Scientist: The target is the UPF0102 protein DRJ61_00165 from Acidobacteriota: MKRRSFGRFGEWAALLWLLIRGYRLRHRNWRGPSGELDLVMSRRGEIVFVEVKARSSGDFGGALGAVNRSKQAALARTASAYLSRFTLWDRPCRFDVIAIERTGRGPGFRVTHQTNAFQPDLGRRM

The starting design is an 86-residue minibinder: MPKFKPTKEEIQKAVDYAKKVIKEERPKEVEELIFYLPLNEDNPITVDIKMIPLNPEDGKEYTVNLTFFDLNSGQMHTKKVEVEVD

Structure prediction before any mutation:
Amino acid sequence: MKRRSFGRFGEWAALLWLLIRGYRLRHRNWRGPSGELDLVMSRRGEIVFVEVKARSSGDFGGALGAVNRSKQAALARTASAYLSRFTLWDRPCRFDVIAIERTGRGPGFRVTHQTNAFQPDLGRRM
Amino acid sequence: MPKFKPTKEEIQKAVDYAKKVIKEERPKEVEELIFYLPLNEDNPITVDIKMIPLNPEDGKEYTVNLTFFDLNSGQMHTKKVEVEVD
Repeated sequence: MKRRSFGRFGEWAALLWLLIRGYRLRHRNWRGPSGELDLVMSRRGEIVFVEVKARSSGDFGGALGAVNRSKQAALARTASAYLSRFTLWDRPCRFDVIAIERTGRGPGFRVTHQTNAFQPDLGRRM
Repeated sequence: MPKFKPTKEEIQKAVDYAKKVIKEERPKEVEELIFYLPLNEDNPITVDIKMIPLNPEDGKEYTVNLTFFDLNSGQMHTKKVEVEVD
């Protein structure tokens, strides 16, 4: 149920930003057994799991690096479920973070995209 | 299949917003913002506005690349406009 204070519009901004850069949408807000994936995209044969975050003042790059290890582990478990559900374990994948920031007085948003923001252990079968 | 096109009014609103940003900030590097048009809940159009300075030293002339995205059809439409802001 959790929606951010600008959640729906911020996710649409992130989606458009990715689409014009050649990413293709696979799923929005995909719910797995261990949590939810904000955006699942593909590009150049790679599966890209994108976490969309609000950027706050006082973060010295912190918004992009603020995905703590507990959240990273939850995202990894959910991503693993996604890869299994759609038979995608043979595809490279990565985790990106997009930070969305209002432009002050206007209705616009500035987008900051960190590719390969973290590299969690996906727990593949042995 | 009909192609998505923004209306003249929607294009002008995006251009006016870009001019306002340019007048206030005079970006010397490429700047990119996402904007919503029109602001209604039935069919919002999301616009990517990319402002490319033609002469960064004077801050008056820009190419503005507008990419309109229609949520209902999933289609995009790109328009380039040259602007001069005194």

How does it sit on the target?

Colleague: Its sheet lies against a target helix. Binder Y36 touches target F9, binder L71 touches W12, and binder T46, D48, T67, F69 and M76 cover the patch formed by L16, L19 and I20. The binder's first strand pairs with the target's backbone at F109, and its first helix meets a target loop at P107. These structures and all the binding effects, however plausible, are computed rather than measured.

Scientist: What does D to M at position 48 do? That aspartate, on the binder's second strand, lies against target L16 and I20.

Colleague: It comes out far behind in the prediction, with no reliable placement on the target. Methionine looks suited to such greasy neighbours, so the contacts don't explain this.

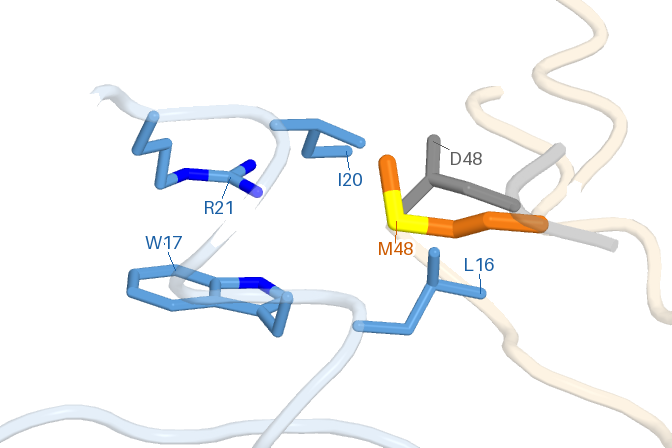
D to M at position 48, with the old side chain gray, the new one orange, and target L16, W17, I20 and R21 blue. These views use one predicted model apiece and draw its polar contacts as dashes; the discussion ignores those that don't recur across predictions.

Scientist: What about E to Q at position 32 with I to Q at position 34? On the binder's first strand, E32 touches target W17 and forms a salt bridge with R21, while I34 contacts target A13 and V111 and pairs with the F109 backbone.

Colleague: The pair is predicted to be very harmful, and the binding mode becomes uncertain. Removing the charge or putting an amide in a hydrophobic spot could each be responsible.

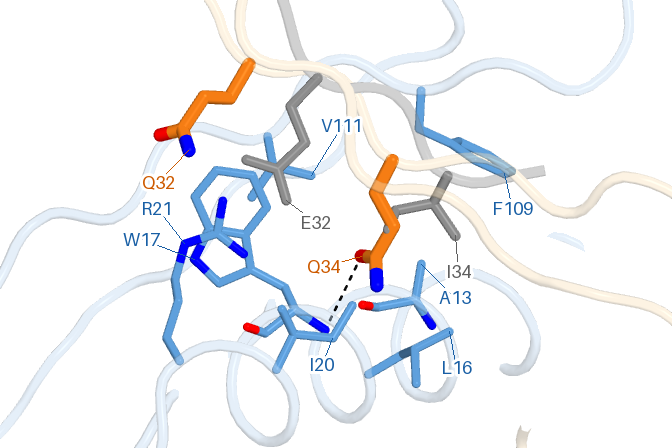
Glutamines at positions 32 and 34, with target A13, W17, R21, F109 and V111.

Scientist: Take Y to F at position 17 with L to F at position 33. Binder Y17, in the first helix, rests on target P107, and L33, in the first strand, on target T103 and R110.

Colleague: That is expected to hurt badly. No convincing complex emerges. A ring at 33 may crowd the strand pairing, though this variant doesn't separate the substitutions.

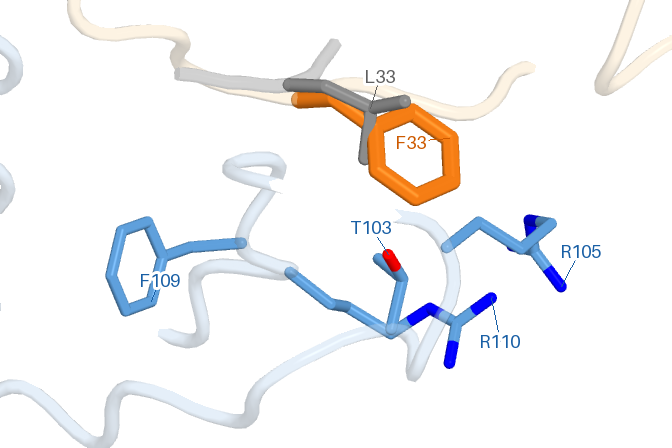
L to F at position 33, near target T103, R105, F109 and R110.

Scientist: And just I to V at position 34, where the isoleucine meets target A13 and V111?

Colleague: It falls far behind the baseline, still the starting design, in the prediction, and cannot be placed with confidence. Valine suits strands and is only one carbon smaller, which suggests that this spot needs isoleucine's full reach.

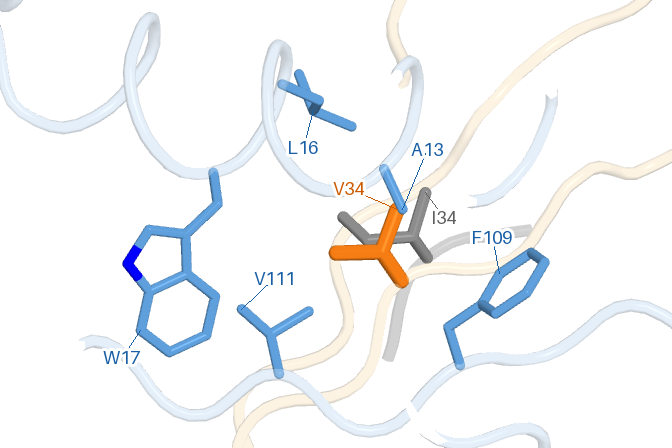
I to V at position 34, among target A13, L16, W17, F109 and V111.

Scientist: Suppose Y to F at position 17 comes with F to L at position 35, in the first strand. Both original rings touch target P107.

Colleague: Together they are predicted to be harmless, with no real gain, so the baseline stays. Both new residues still touch P107, and F17 also reaches target G108. Apparently neither the hydroxyl at 17 nor the ring at 35 is essential.

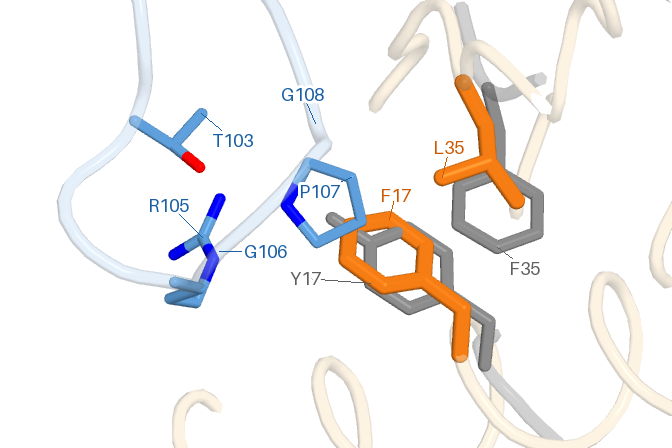
Y to F at position 17 and F to L at position 35, beside target P107 and G108.

Scientist: How about Y to W at position 17 with M to D at position 76? The tyrosine meets target P107, and the methionine, on the fourth strand, meets target L16.

Colleague: This variant comes out far behind in the prediction, without a dependable docking arrangement. A carboxylate beside leucine is a plausible cause, but so is the larger ring.

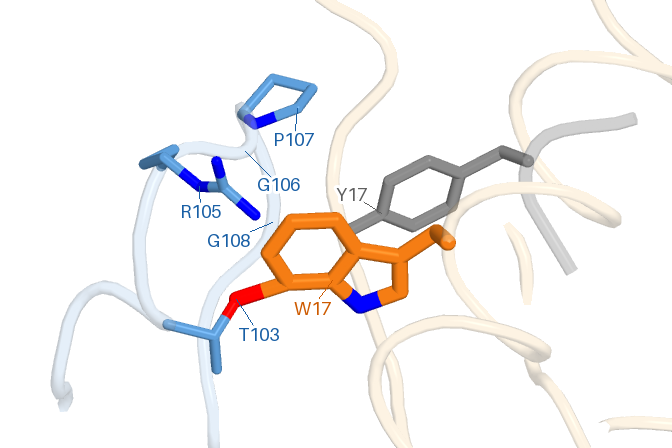
Y to W at position 17, by target R105, G106, P107 and G108.

Scientist: What if that methionine on target L16 changes alone, M to E at position 76?

Colleague: It is expected to hurt greatly, and where the binder sits becomes unclear. A charge is costly to shield from water, and this hydrophobic patch probably offers nothing in return.

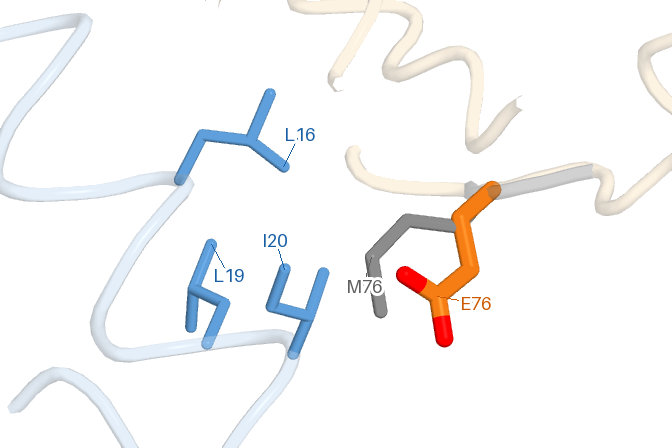
M to E at position 76, overlaid on the baseline's pose, with target L16, L19 and I20.

Scientist: Consider E to N at position 32 with L to E at position 71. Binder E32 engages target W17 and R21, and L71 reaches from a loop to target W12.

Colleague: The combination is predicted to be severely harmful and gives no trustworthy structure of the complex. It may sacrifice both a salt bridge and nonpolar cover for W12, in unknown shares.

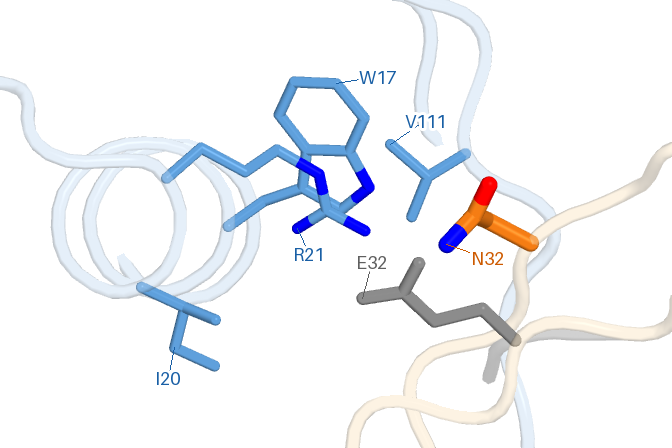
E to N at position 32, with target W17, I20, R21 and V111.

Scientist: Binder E31, on the first strand, forms a salt bridge with target R110. What happens with E to F at position 31?

Colleague: It comes out about level in the prediction and isn't kept. The ring lies against R110, so packing may make up for the lost charge pair.

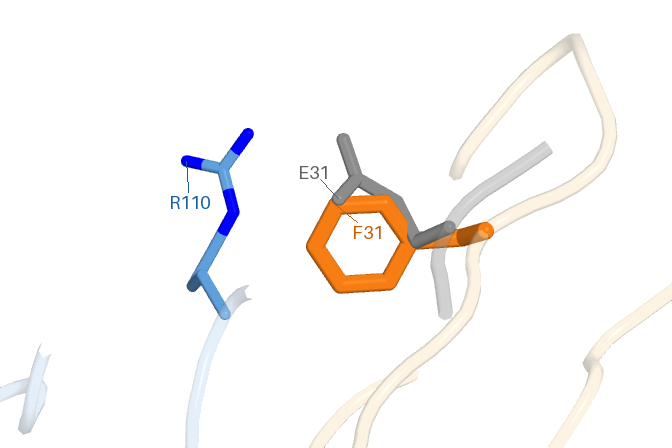
E to F at position 31, next to target R110.

Scientist: And Y to N at position 17, replacing the ring on target P107?

Colleague: That is expected to help, and it becomes the baseline. N17 still touches P107. A small polar residue may sit more comfortably by this loop, though the contacts alone don't explain the gain.

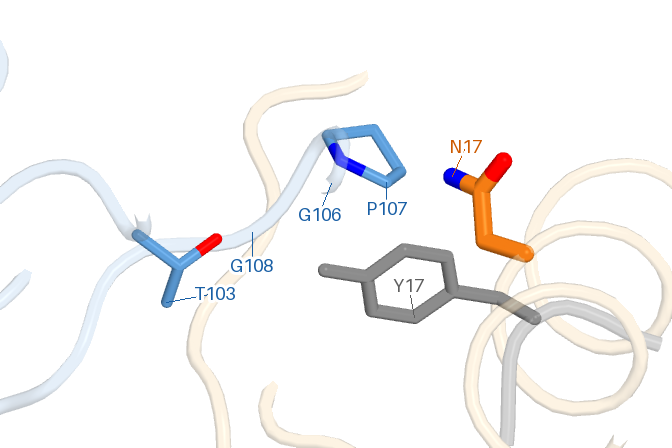
Y to N at position 17, facing target T103, G106, P107 and G108.

Scientist: With N17 in place, binder F69 on the third strand covers target L15, L16 and L19. What of F to W at position 69?

Colleague: It comes out behind in the prediction. Tryptophan keeps those neighbours and adds target W12, while binder E25 gains a salt bridge to R110 and binder I34 a contact with V111. More contacts need not mean a better design, and these don't account for the decline.

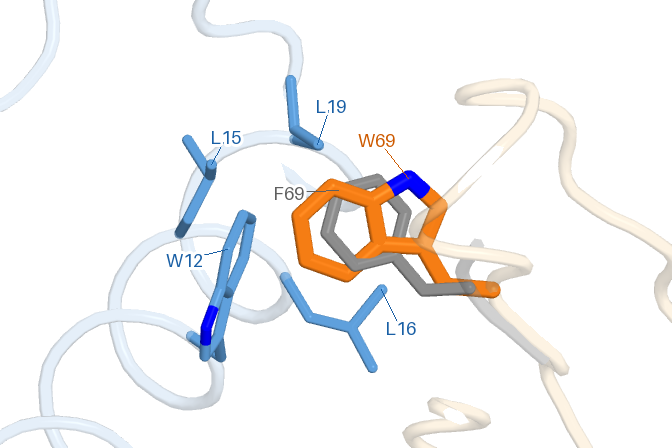
F to W at position 69, over target W12, L15, L16 and L19.

Scientist: On the same strand, T67 touches target I20. How does T to S at position 67 fare?

Colleague: It is predicted to be harmful. Serine only grazes target L16 and I20. Threonine's methyl group probably supplies useful packing, and its branched shape also favors a strand.

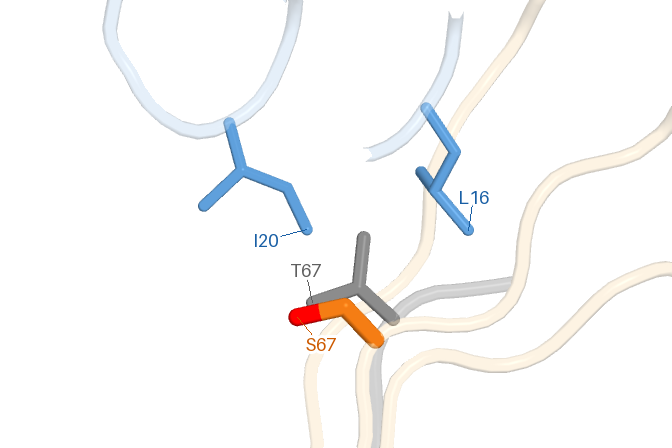
T to S at position 67, near target L16 and I20.

Scientist: What about F to H at position 35 with D to E at position 42? Binder F35 now touches target P107 and G108, while D42, in a loop, has no lasting target contact.

Colleague: The pair lands far behind in the prediction. H35 keeps G108 but loses P107, and E42 also stays largely clear of the target. Poorer nonpolar cover of the proline is a likely reason, but an effect from 42 can't be excluded.

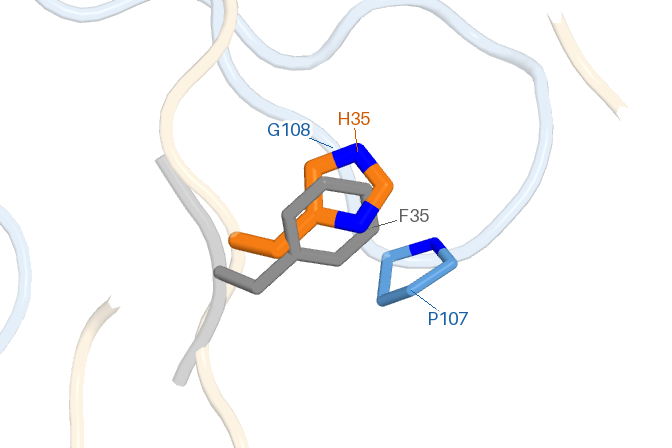
F to H at position 35, beside target P107 and G108.

Scientist: In this baseline, binder L33 leans on target R110. What does L to W at position 33 give?

Colleague: It is expected to hurt a great deal, leaving the binder without a well-defined position. Along with the earlier phenylalanine variant, this suggests little room for an aromatic ring here.

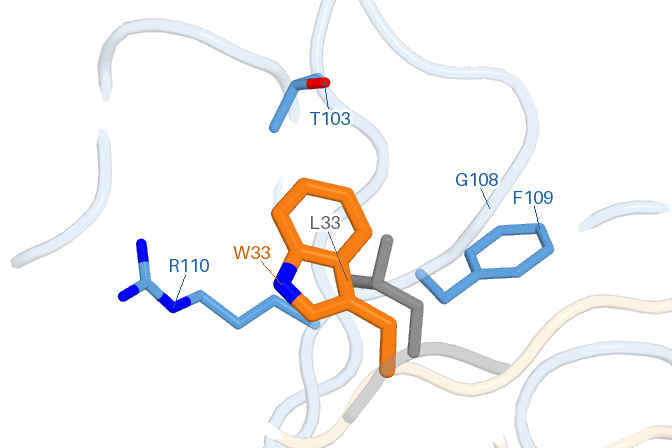
L to W at position 33, with target T103, G108, F109 and R110.

Scientist: And N to M at position 17, where the asparagine touches target P107?

Colleague: Methionine comes out behind in the prediction. It makes no consistent target contact, perhaps because its long, flexible chain doesn't settle against the proline.

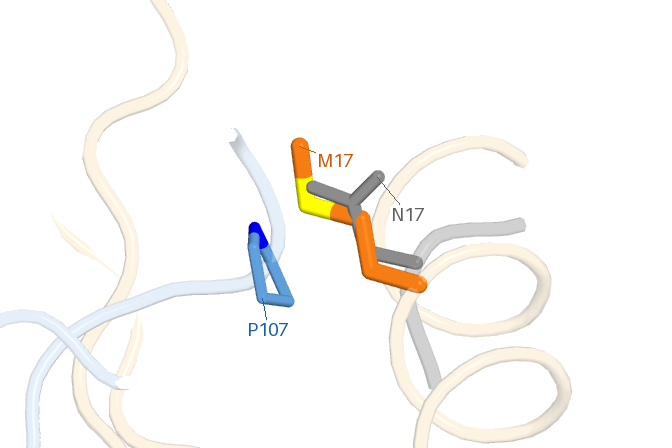
N to M at position 17, with target P107.

Scientist: Binder P44, in a loop, rests against target W12 in the baseline. What about P to Y at position 44?

Colleague: That is predicted to be very harmful, and the modelled complex is unreliable. Proline restricts the backbone, so replacing it may unsettle the loop, or tyrosine may simply be too large.

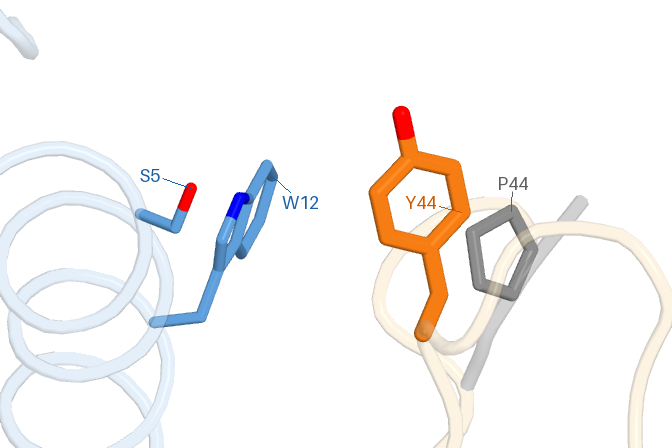
P to Y at position 44, near target S5 and W12.

Scientist: Take T to L at position 46 with D to H at position 48, both on the second strand. T46 touches target L16, and D48 touches L16 and I20.

Colleague: This variant comes out far ahead in the prediction, and both substitutions join N17 in the baseline. L46 lies against target W12, while H48 keeps L16 and I20. Binder I34 gains target L16 and binder F69 gains W12, whereas binder P44, T67 and M76 lose their contacts with W12, I20 and L16, respectively. Leucine may cover the helix better, and histidine may remove a poorly placed negative charge while staying polar, unlike methionine. Neither can be credited alone.

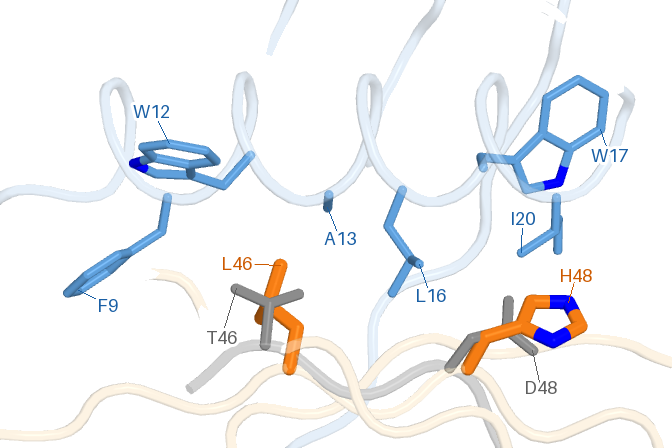
T to L at position 46 and D to H at position 48, along target F9, W12, A13, L16, W17 and I20.

Scientist: From there, what does L to Q at position 33 do? The leucine still touches target R110.

Colleague: It is predicted to be helpful and is carried forward. Q33 hydrogen-bonds to target T103 and fits against T103, G108 and F109, and binder E24 gains a hydrogen bond to the backbone of target R105. A slender side chain with a polar tip seems to suit this edge of the loop.

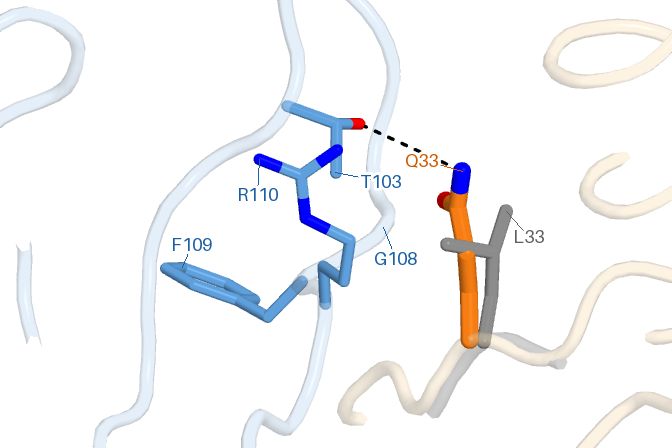
L to Q at position 33, among target T103, G108, F109 and R110.

Scientist: What about N to F at position 17 with Q to V at position 33? The asparagine meets target P107, and the glutamine has the contacts you just described.

Colleague: Together they are expected to hurt. F17 keeps P107, but V33 touches only target G108. Binder V21 loses P107, and binder E24 loses its hydrogen bonds to the backbone of target R105 and G106. Valine cannot replace the side-chain bond to T103, which may loosen the loop, though the ring at 17 could contribute.

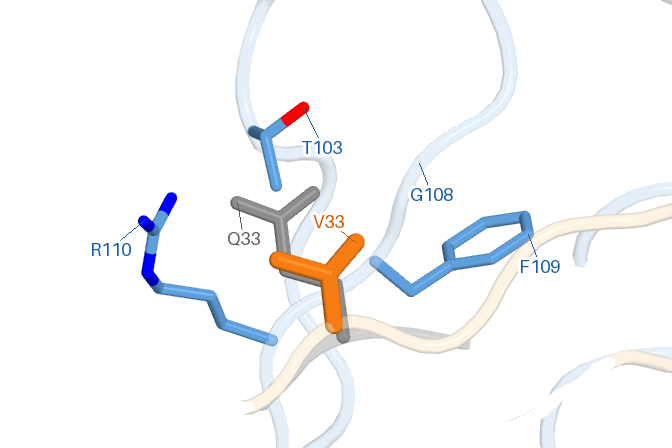
Q to V at position 33, with target T103, G108, F109 and R110.

Scientist: Which design is best overall?

Colleague: The one carrying N17, Q33, L46 and H48, which comes out far ahead of the start in the prediction and has a confidently modelled interface: MPKFKPTKEEIQKAVDNAKKVIKEERPKEVEEQIFYLPLNEDNPILVHIKMIPLNPEDGKEYTVNLTFFDLNSGQMHTKKVEVEVD

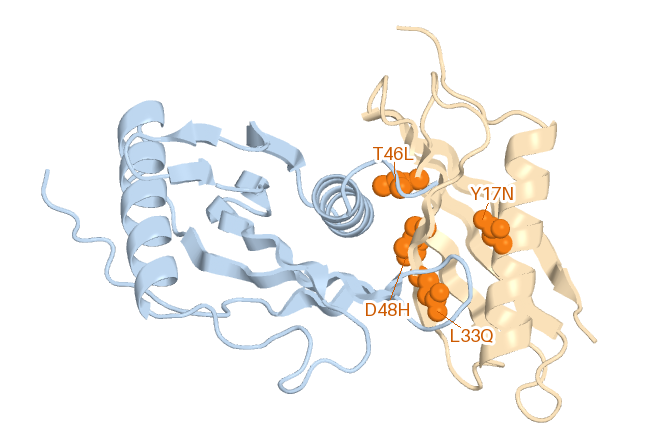
The whole final complex, with the target pale blue, the binder pale orange, and side chains that differ from the start as orange spheres.

Scientist: So what does this target want from a binder?

Colleague: Along the target helix, the predictions favor mostly hydrophobic cover. Binder I34 reaches target A13, L16, W17 and V111 while pairing with the F109 backbone. Binder Y36, L46, F69, L71 and M76 cover the stretch from target F9 to L19, with histidine at 48 favored alongside L46. Binder E32 supplies a salt bridge to target R21, although no variant isolates its value.

At the target loop, they favor modest polar side chains, asparagine at binder position 17 and glutamine at 33, with a nonpolar residue at 35 against target P107.

They argue against aromatic rings at binder position 33, an acid at 76 and possibly 71, methionine at 17 or on its own at 48, trimming I34 or T67, and enlarging P44 to tyrosine or F69 to tryptophan. Even on this greasy surface, predicted binding depends more on fit than on added hydrophobic bulk.